Scientist: The target is a DUF4304 domain-containing protein from an unclassified Methylophilus, possibly just one domain, and the binder is a nanobody.

Target: MREYSTIRDAIKSLGATVAEEHLQPEFFGGSAYCVFNANQGSQFRLVWDGKEGYGFLQSATSPEQWQDIGPHLSGVANPQAPKFVELLSIAKALINGTTTV

Starting nanobody: QVQLVESGGGLVQAGGSLTLSCVASGRTSSIKVMGWFRQAPGKEREFVAAIDWRDGSTNYADSVKGRFTISRDDAKNTVYLQMNSLKPEETAVYYCAASRRFVLLSPRDSDDYWGQGTQVTVSS

Predicted structure:
Amino acid sequence: MREYSTIRDAIKSLGATVAEEHLQPEFFGGSAYCVFNANQGSQFRLVWDGKEGYGFLQSATSPEQWQDIGPHLSGVANPQAPKFVELLSIAKALINGTTTV
Amino acid sequence: QVQLVESGGGLVQAGGSLTLSCVASGRTSSIKVMGWFRQAPGKEREFVAAIDWRDGSTNYADSVKGRFTISRDDAKNTVYLQMNSLKPEETAVYYCAASRRFVLLSPRDSDDYWGQGTQVTVSS
Repeated sequence: MREYSTIRDAIKSLGATVAEEHLQPEFFGGSAYCVFNANQGSQFRLVWDGKEGYGFLQSATSPEQWQDIGPHLSGVANPQAPKFVELLSIAKALINGTTTV
Repeated sequence: QVQLVESGGGLVQAGGSLTLSCVASGRTSSIKVMGWFRQAPGKEREFVAAIDWRDGSTNYADSVKGRFTISRDDAKNTVYLQMNSLKPEETAVYYCAASRRFVLLSPRDSDDYWGQGTQVTVSS
């Protein structure tokens, strides 16, 4: 769960506000997701798979549907790691309303 | 898609036992985890137990450890929850759930699948 918190807090530092957060520490190695408000009412979320030990982003296509975007980020001690930088770049683009690849 | 159908719920006296079953059908090959959640009236849905579909490892909520056992039958795509020493506070609708990833299972998530629920009532 520390890796999840590290990524979540980094996204918050980009200016994203949290709409919803769910933690399930008893579900295998702990799982979680955090929904952020993005540009003009759109939403994206951070998802943490605690059993396999990685996080990733999803964008909302509707209130009940999510699409995976960007890299899977594991072993997260260093926010300068290429996949961490890429993940934050995608989050920043979603917050600002610009599209990355 | 994946369909989940629970069975085995009912009325049981406190201290009694009950076995729930959940049969998965459809495109089940991508499922990584199956498990059970429960929701008592006026409460949020809570985790009970889960089983990793690939390696068979299990995980339990602290409140049920030692009393409940989750198991599977791969040939039938079925997961079971054996509930022993039942308490009145375990009265709830029990939901079977499956996911393509090890994440919190949510009704609002298109990658997670839920059954209709089966009522378990534990009388005092």

What is the site like?

Colleague: It spans strands and loops. Numbering each chain sequentially, the binder's CDR1 and CDR2 meet target Phe27 and Phe28, and its CDR2 aspartates pair with target Lys51. CDR3 reaches target Arg45, Val47, Asp49 and Phe56. Every structure and binding outcome here is computed, not measured.

Scientist: With the starting nanobody as the baseline, does predicted binding drop after Ile51→Pro, Ser57→Lys and Val103→Leu?

Colleague: Yes, sharply. The CDR2 residues originally graze target Phe28, while CDR3's Val103 rests on target Val47. The variant has no reliable pose. Proline may distort the backbone, or lysine may repel target Lys51.

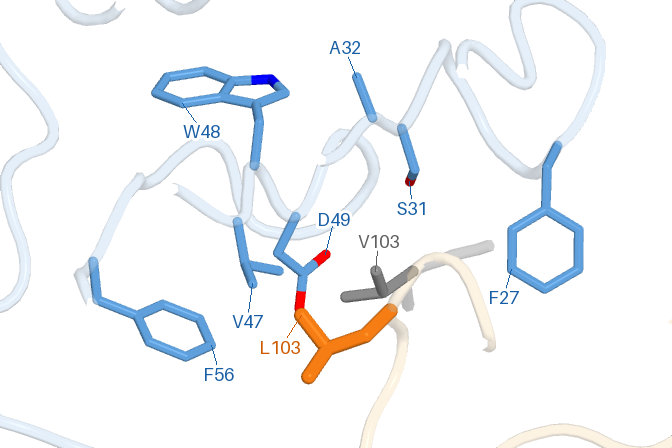
Val103→Leu near target Val47 and Phe56, with the old side chain gray, the new one orange and target residues blue. Only one of the repeated predictions is pictured each time, with dashes for its possible hydrogen bonds; the text counts only contacts that most of the models share.

Scientist: Tighter or looser after Leu104→Ser in CDR3?

Colleague: Neither, by prediction, so the baseline stays. Leucine only brushes target Gln24; serine sits against it and hydrogen-bonds to target His22 and, through backbone, Ser31. Binder Phe102 loses target Asp49, perhaps offsetting that.

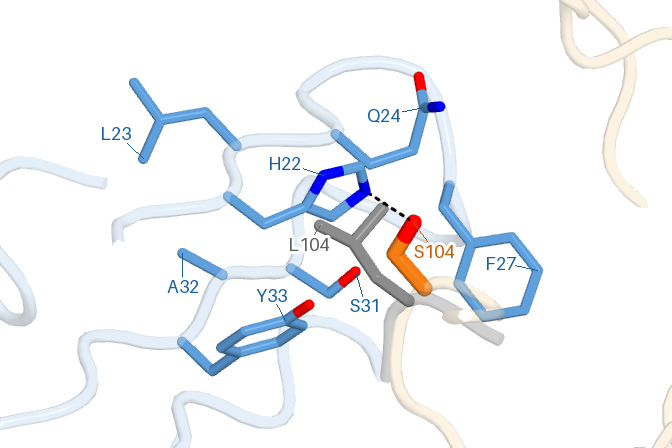
Leu104→Ser near target His22, Gln24 and Ser31.

Scientist: Would Phe102→Arg, Leu104→Phe and Arg108→Gln give a firmer hold?

Colleague: No, the modelled hold is about the same, and the baseline stands. Arg102 gives up target Phe28 and gains a salt bridge to Asp49, but lies near the like-charged Lys51. Phe104 reaches target Phe27, and Gln108 meets target Glu64. Gains and costs may cancel.

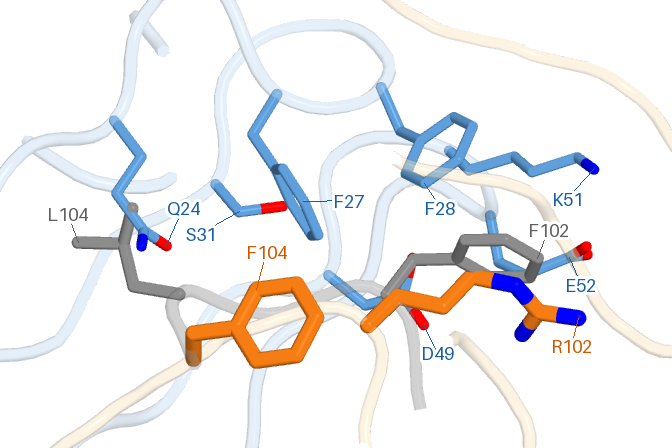
Phe102→Arg and Leu104→Phe near target Phe27, Asp49 and Lys51.

Scientist: What do Ser57→Trp, Leu104→Ala and Asp111→Trp do to affinity?

Colleague: They leave predicted affinity about level and aren't kept. Trp57 settles on target Phe28 and Ala104 on Phe27, while Trp111 hardly reaches the target. Meanwhile, binder Val33 loses target Phe27, so contacts seem mostly redistributed.

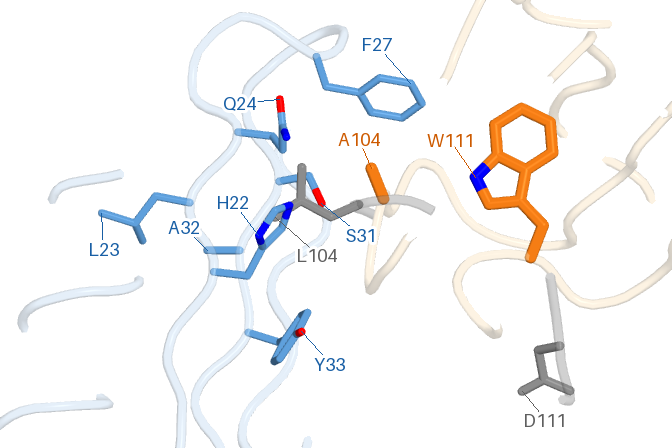
Leu104→Ala and Asp111→Trp, with target Gln24, Phe27 and Ser31.

Scientist: Does binding fall with Asp52→Arg, Asp55→Val and Phe102→Trp?

Colleague: Yes, the predicted fall is large, with no trustworthy pose. Both aspartates form salt bridges to target Lys51 in the baseline. Removing them and adding a positive charge plausibly hurts, though the bulkier Trp102 could too.

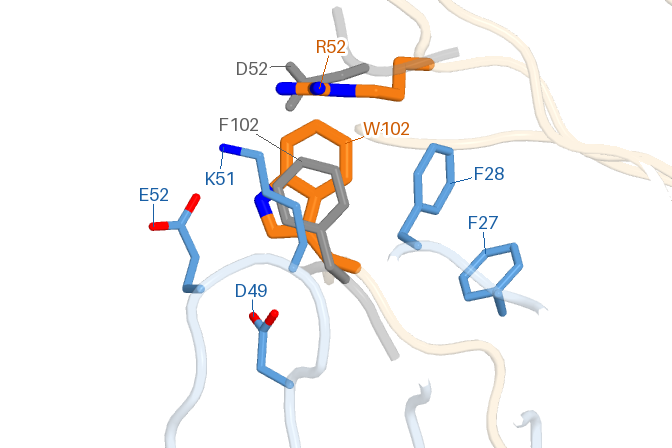
Phe102→Trp and Asp52→Arg near target Phe28, Asp49 and Lys51.

Scientist: Tighter or looser with Ala50→Val, Phe102→Ile and Val103→Ser?

Colleague: Looser, in the prediction, and the pose is uncertain. CDR2's Ala50 normally nestles against target Phe27 and Phe28, where valine might crowd. The other swaps remove an aromatic ring and a nonpolar partner for target Val47.

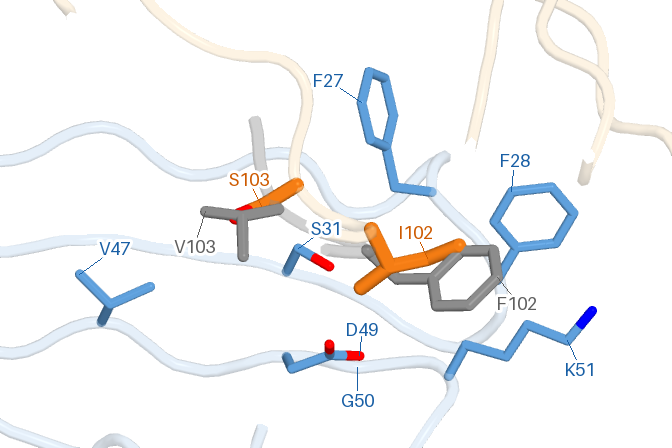
Phe102→Ile and Val103→Ser near target Phe28, Val47 and Lys51.

Scientist: Would Val33→Ile, Asn59→Ile and Phe102→Leu grip more firmly?

Colleague: No, less firmly as modelled, without a dependable pose. All three original residues touch target Phe28. Isoleucine cannot make Asn59's side-chain hydrogen bond to that residue's backbone, which is one possible cause.

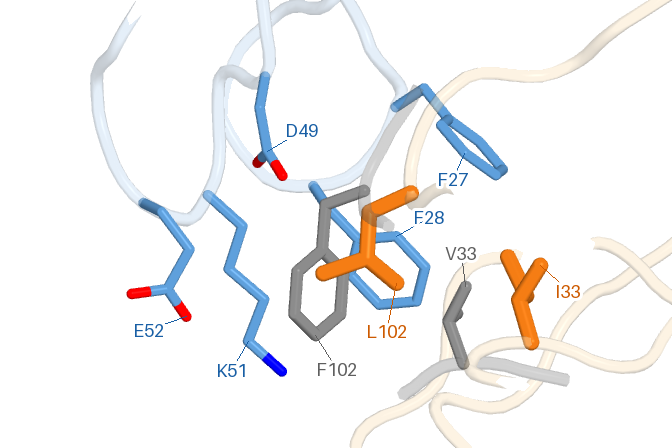
Phe102→Leu and Val33→Ile near target Phe27 and Phe28.

Scientist: How do Asp52→Gln, Leu104→Pro and Ser106→Leu affect affinity?

Colleague: They reduce predicted affinity and leave the pose unresolved. Glutamine lacks the charge that pairs with target Lys51. Leu104 and Ser106 start with only marginal contacts, but proline could reshape CDR3.

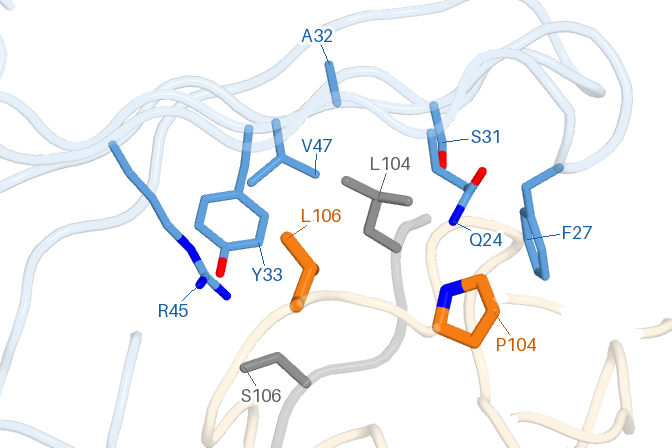
Leu104→Pro and Ser106→Leu, with the variant laid onto the earlier pose near target Gln24 and Tyr33.

Scientist: Does binding go down after Val33→Trp, Ile51→Met and Phe102→His?

Colleague: No, it is predicted to rise, and this becomes the baseline. CDR1's Trp33 offers target Phe27 and Phe28 a broader surface than valine. His102 keeps phenylalanine's partners and adds a backbone hydrogen bond to target Ser31, while Met51 stays peripheral. Binder Leu105 also gains target Arg45 and Val47. No single swap can take the credit.

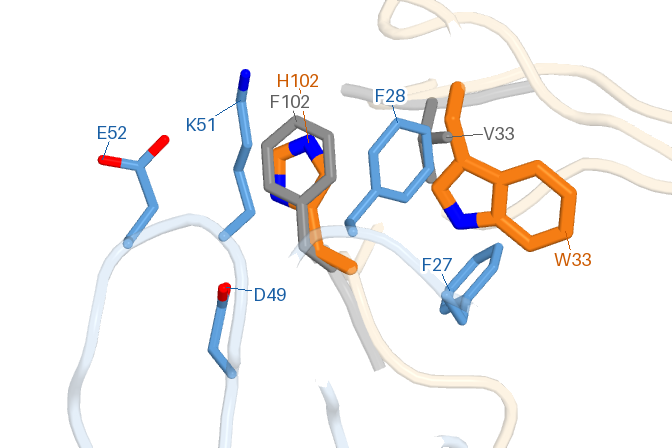
Phe102→His and Val33→Trp near target Phe27, Phe28 and Asp49.

Scientist: Tighter or looser after Arg108→His?

Colleague: Tighter, by prediction, so His108 joins the baseline. Both side chains only skim target Glu64, and the binder's framework Phe47 loses target Phe27. The contacts don't explain the gain.

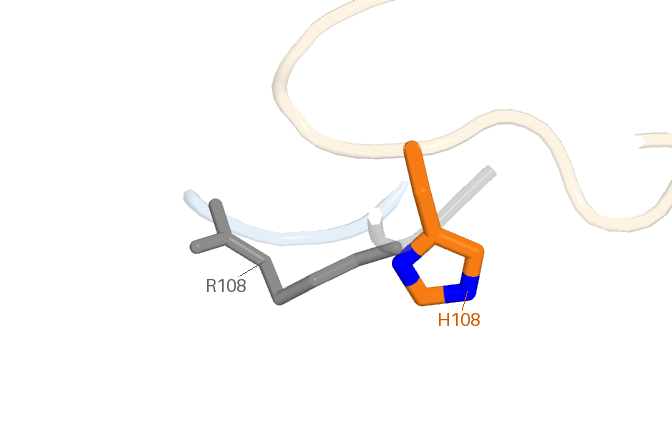
Arg108→His, with the old binder laid onto the new pose and no target residue close enough to draw.

Scientist: Would Asp52→Glu, Leu104→Met and Asp109→Leu hold more firmly?

Colleague: No, the computed hold weakens. Glu52 touches target Lys51 but loses the salt bridge. Leu109 leans on target Arg45 instead of hydrogen-bonding to Gln58. Met104 retains what leucine now has, a backbone hydrogen bond to target Gln24 and contact with Phe27, so the lost polar bonds are likelier causes.

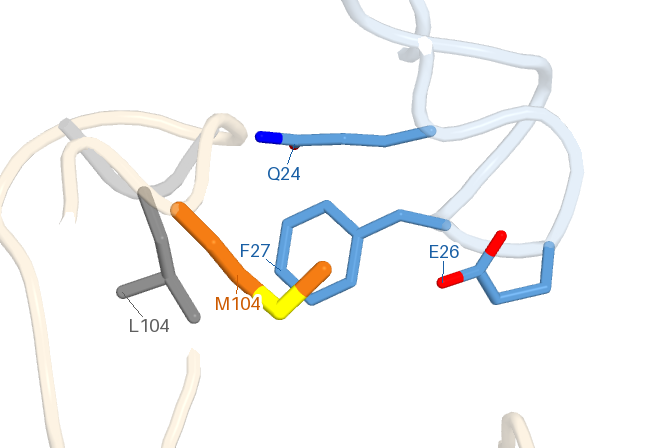
Leu104→Met near target Gln24, Glu26 and Phe27.

Scientist: What do Thr58→Val, Leu104→Lys and Leu105→Arg do to affinity?

Colleague: They greatly reduce it in the prediction. Arg105 keeps leucine's contact with target Tyr33, but loses Val47 and brings positive charge near Arg45. Lys104 preserves leucine's contacts, and CDR2's Val58 has no lasting ones. Binder Phe47 and Asn59 also lose target Glu26, so the cause is unclear.

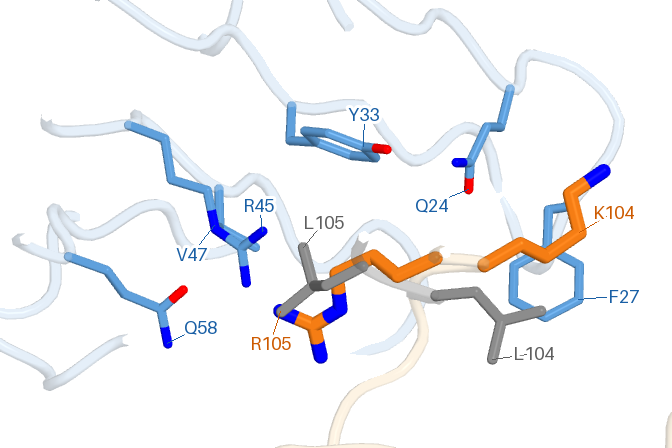
Leu105→Arg and Leu104→Lys near target Phe27, Tyr33 and Arg45.

Scientist: Does binding drop with Leu104→Lys alone?

Colleague: Yes, steeply, as modelled. Lysine keeps target Gln24 and Phe27, but binder Phe47 and Asn59 again lose target Glu26, and binder Asp62 approaches that like charge. In this baseline, the swap may shift the wider fit.

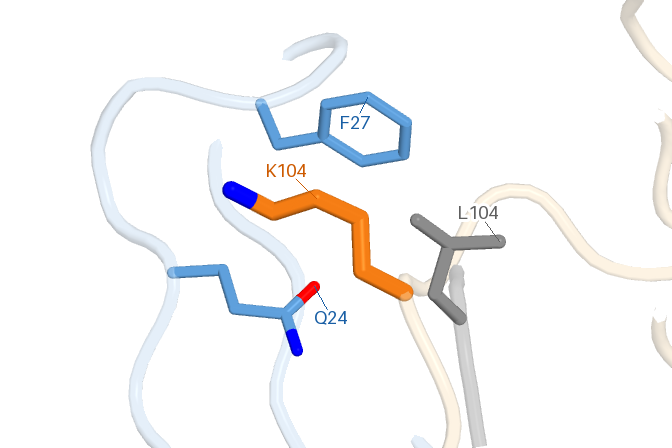
Leu104→Lys near target Gln24 and Phe27.

Scientist: Tighter or looser with Leu104→Ile, Leu105→Ile and Ser106→Asp?

Colleague: Predicted to be much looser. The isoleucines preserve the leucines' contacts, but Asp106 loses serine's backbone hydrogen bonds with target Tyr33 and Arg45. Binder Asn59 also loses its bond to target Glu26. Either loss might matter.

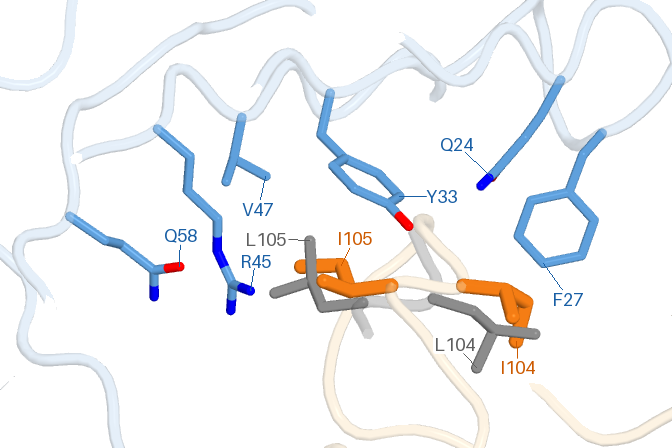
Leu105→Ile and Leu104→Ile near target Phe27, Tyr33 and Val47.

Scientist: Would Leu104→Lys, Leu105→Arg and Pro107→Ser give a firmer hold?

Colleague: Yes, firmer by prediction, and all three enter the baseline. Ser107 gives up proline's contacts with target Glu64 and Trp66, and Arg105 still lies near target Arg45. Lys104 keeps target Phe27, which binder Phe47, Ala50 and Asn59 now also touch. Since the same lysine and arginine fare badly with Val58 and Pro107, removing proline may let CDR3 accommodate them, but Ser107 is never tested alone.

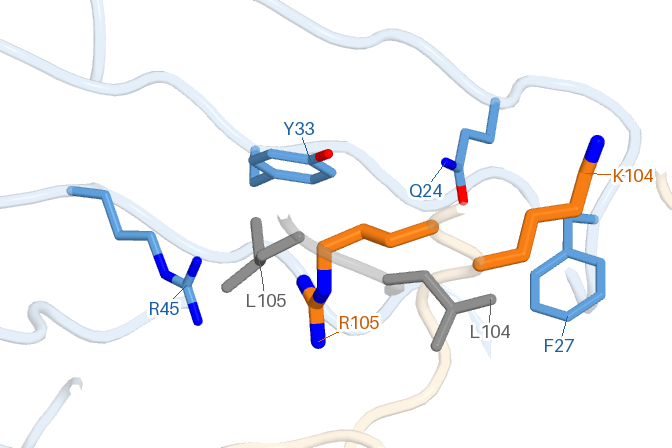
Leu105→Arg and Leu104→Lys, with the old binder laid onto the new pose near target Phe27, Tyr33 and Arg45.

Scientist: What does Asp55→Glu do to affinity?

Colleague: It lowers predicted affinity. The salt bridge to target Lys51 survives, but binder Ser57 loses its hydrogen bond to that lysine. The longer side chain probably disturbs their shared geometry.

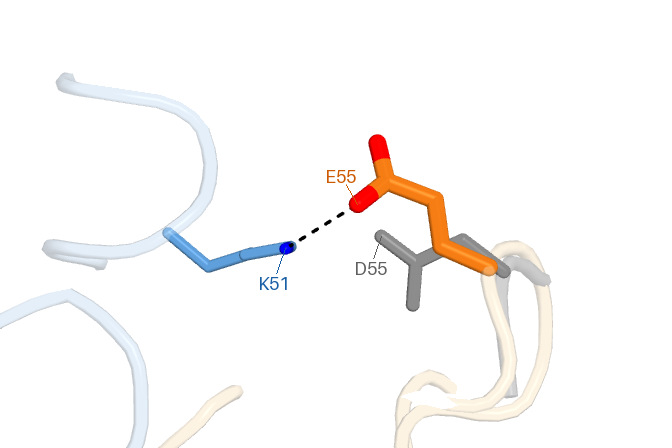
Asp55→Glu beside target Lys51.

Scientist: Does binding fall after Lys104→Ser, Arg105→Trp and Asp111→Met?

Colleague: Yes, the computed drop is large. Met111 loses aspartate's salt bridge to target Arg45 and hydrogen bond to Gln58, and Ser104 loses the backbone bond to target Gln24. Trp105 stays on target Tyr33 without the charge repulsion, but that apparently cannot compensate.

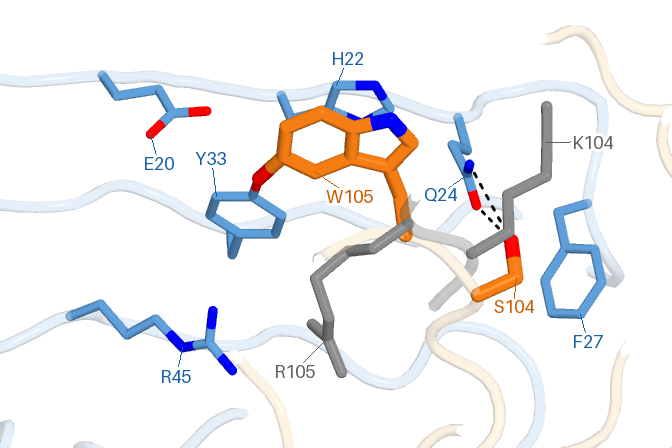
Arg105→Trp and Lys104→Ser near target Gln24, Tyr33 and Arg45.

Scientist: Which design is best overall?

Colleague: The baseline carrying Trp33, Met51, His102, Lys104, Arg105, Ser107 and His108. It is predicted to bind far better than the start, with a confidently modelled interface.

Its sequence: QVQLVESGGGLVQAGGSLTLSCVASGRTSSIKWMGWFRQAPGKEREFVAAMDWRDGSTNYADSVKGRFTISRDDAKNTVYLQMNSLKPEETAVYYCAASRRHVKRSSHDSDDYWGQGTQVTVSS

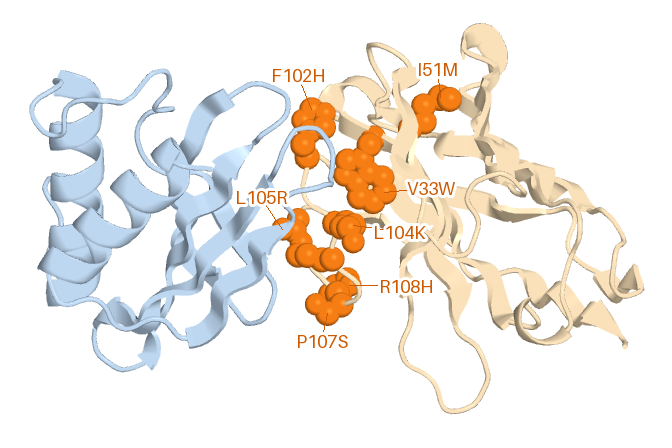
The whole final complex, with the target pale blue, the binder pale orange and side chains that differ from the start as orange spheres.

Scientist: So what does this target want from a binder?

Colleague: The predictions favor covering target Phe27 and Phe28, here with aromatic Trp33 and Phe47, small Ala50 and polar Asn59. They favor short acidic residues at binder positions 52 and 55 near target Lys51, with Ser57 adding a hydrogen bond. In CDR3, His102 combines a ring against target Phe28 with a hydrogen bond to Asp49, while Asp109 and Asp111 pair with target Arg45.

They argue against removing or lengthening the CDR2 aspartates, or making the CDR3 ones nonpolar in the final design, though only Asp55→Glu is tested alone. Binder positions 104 and 105 depend on context: positive side chains there come out ahead only alongside Ser107, so avoid transferring them without it.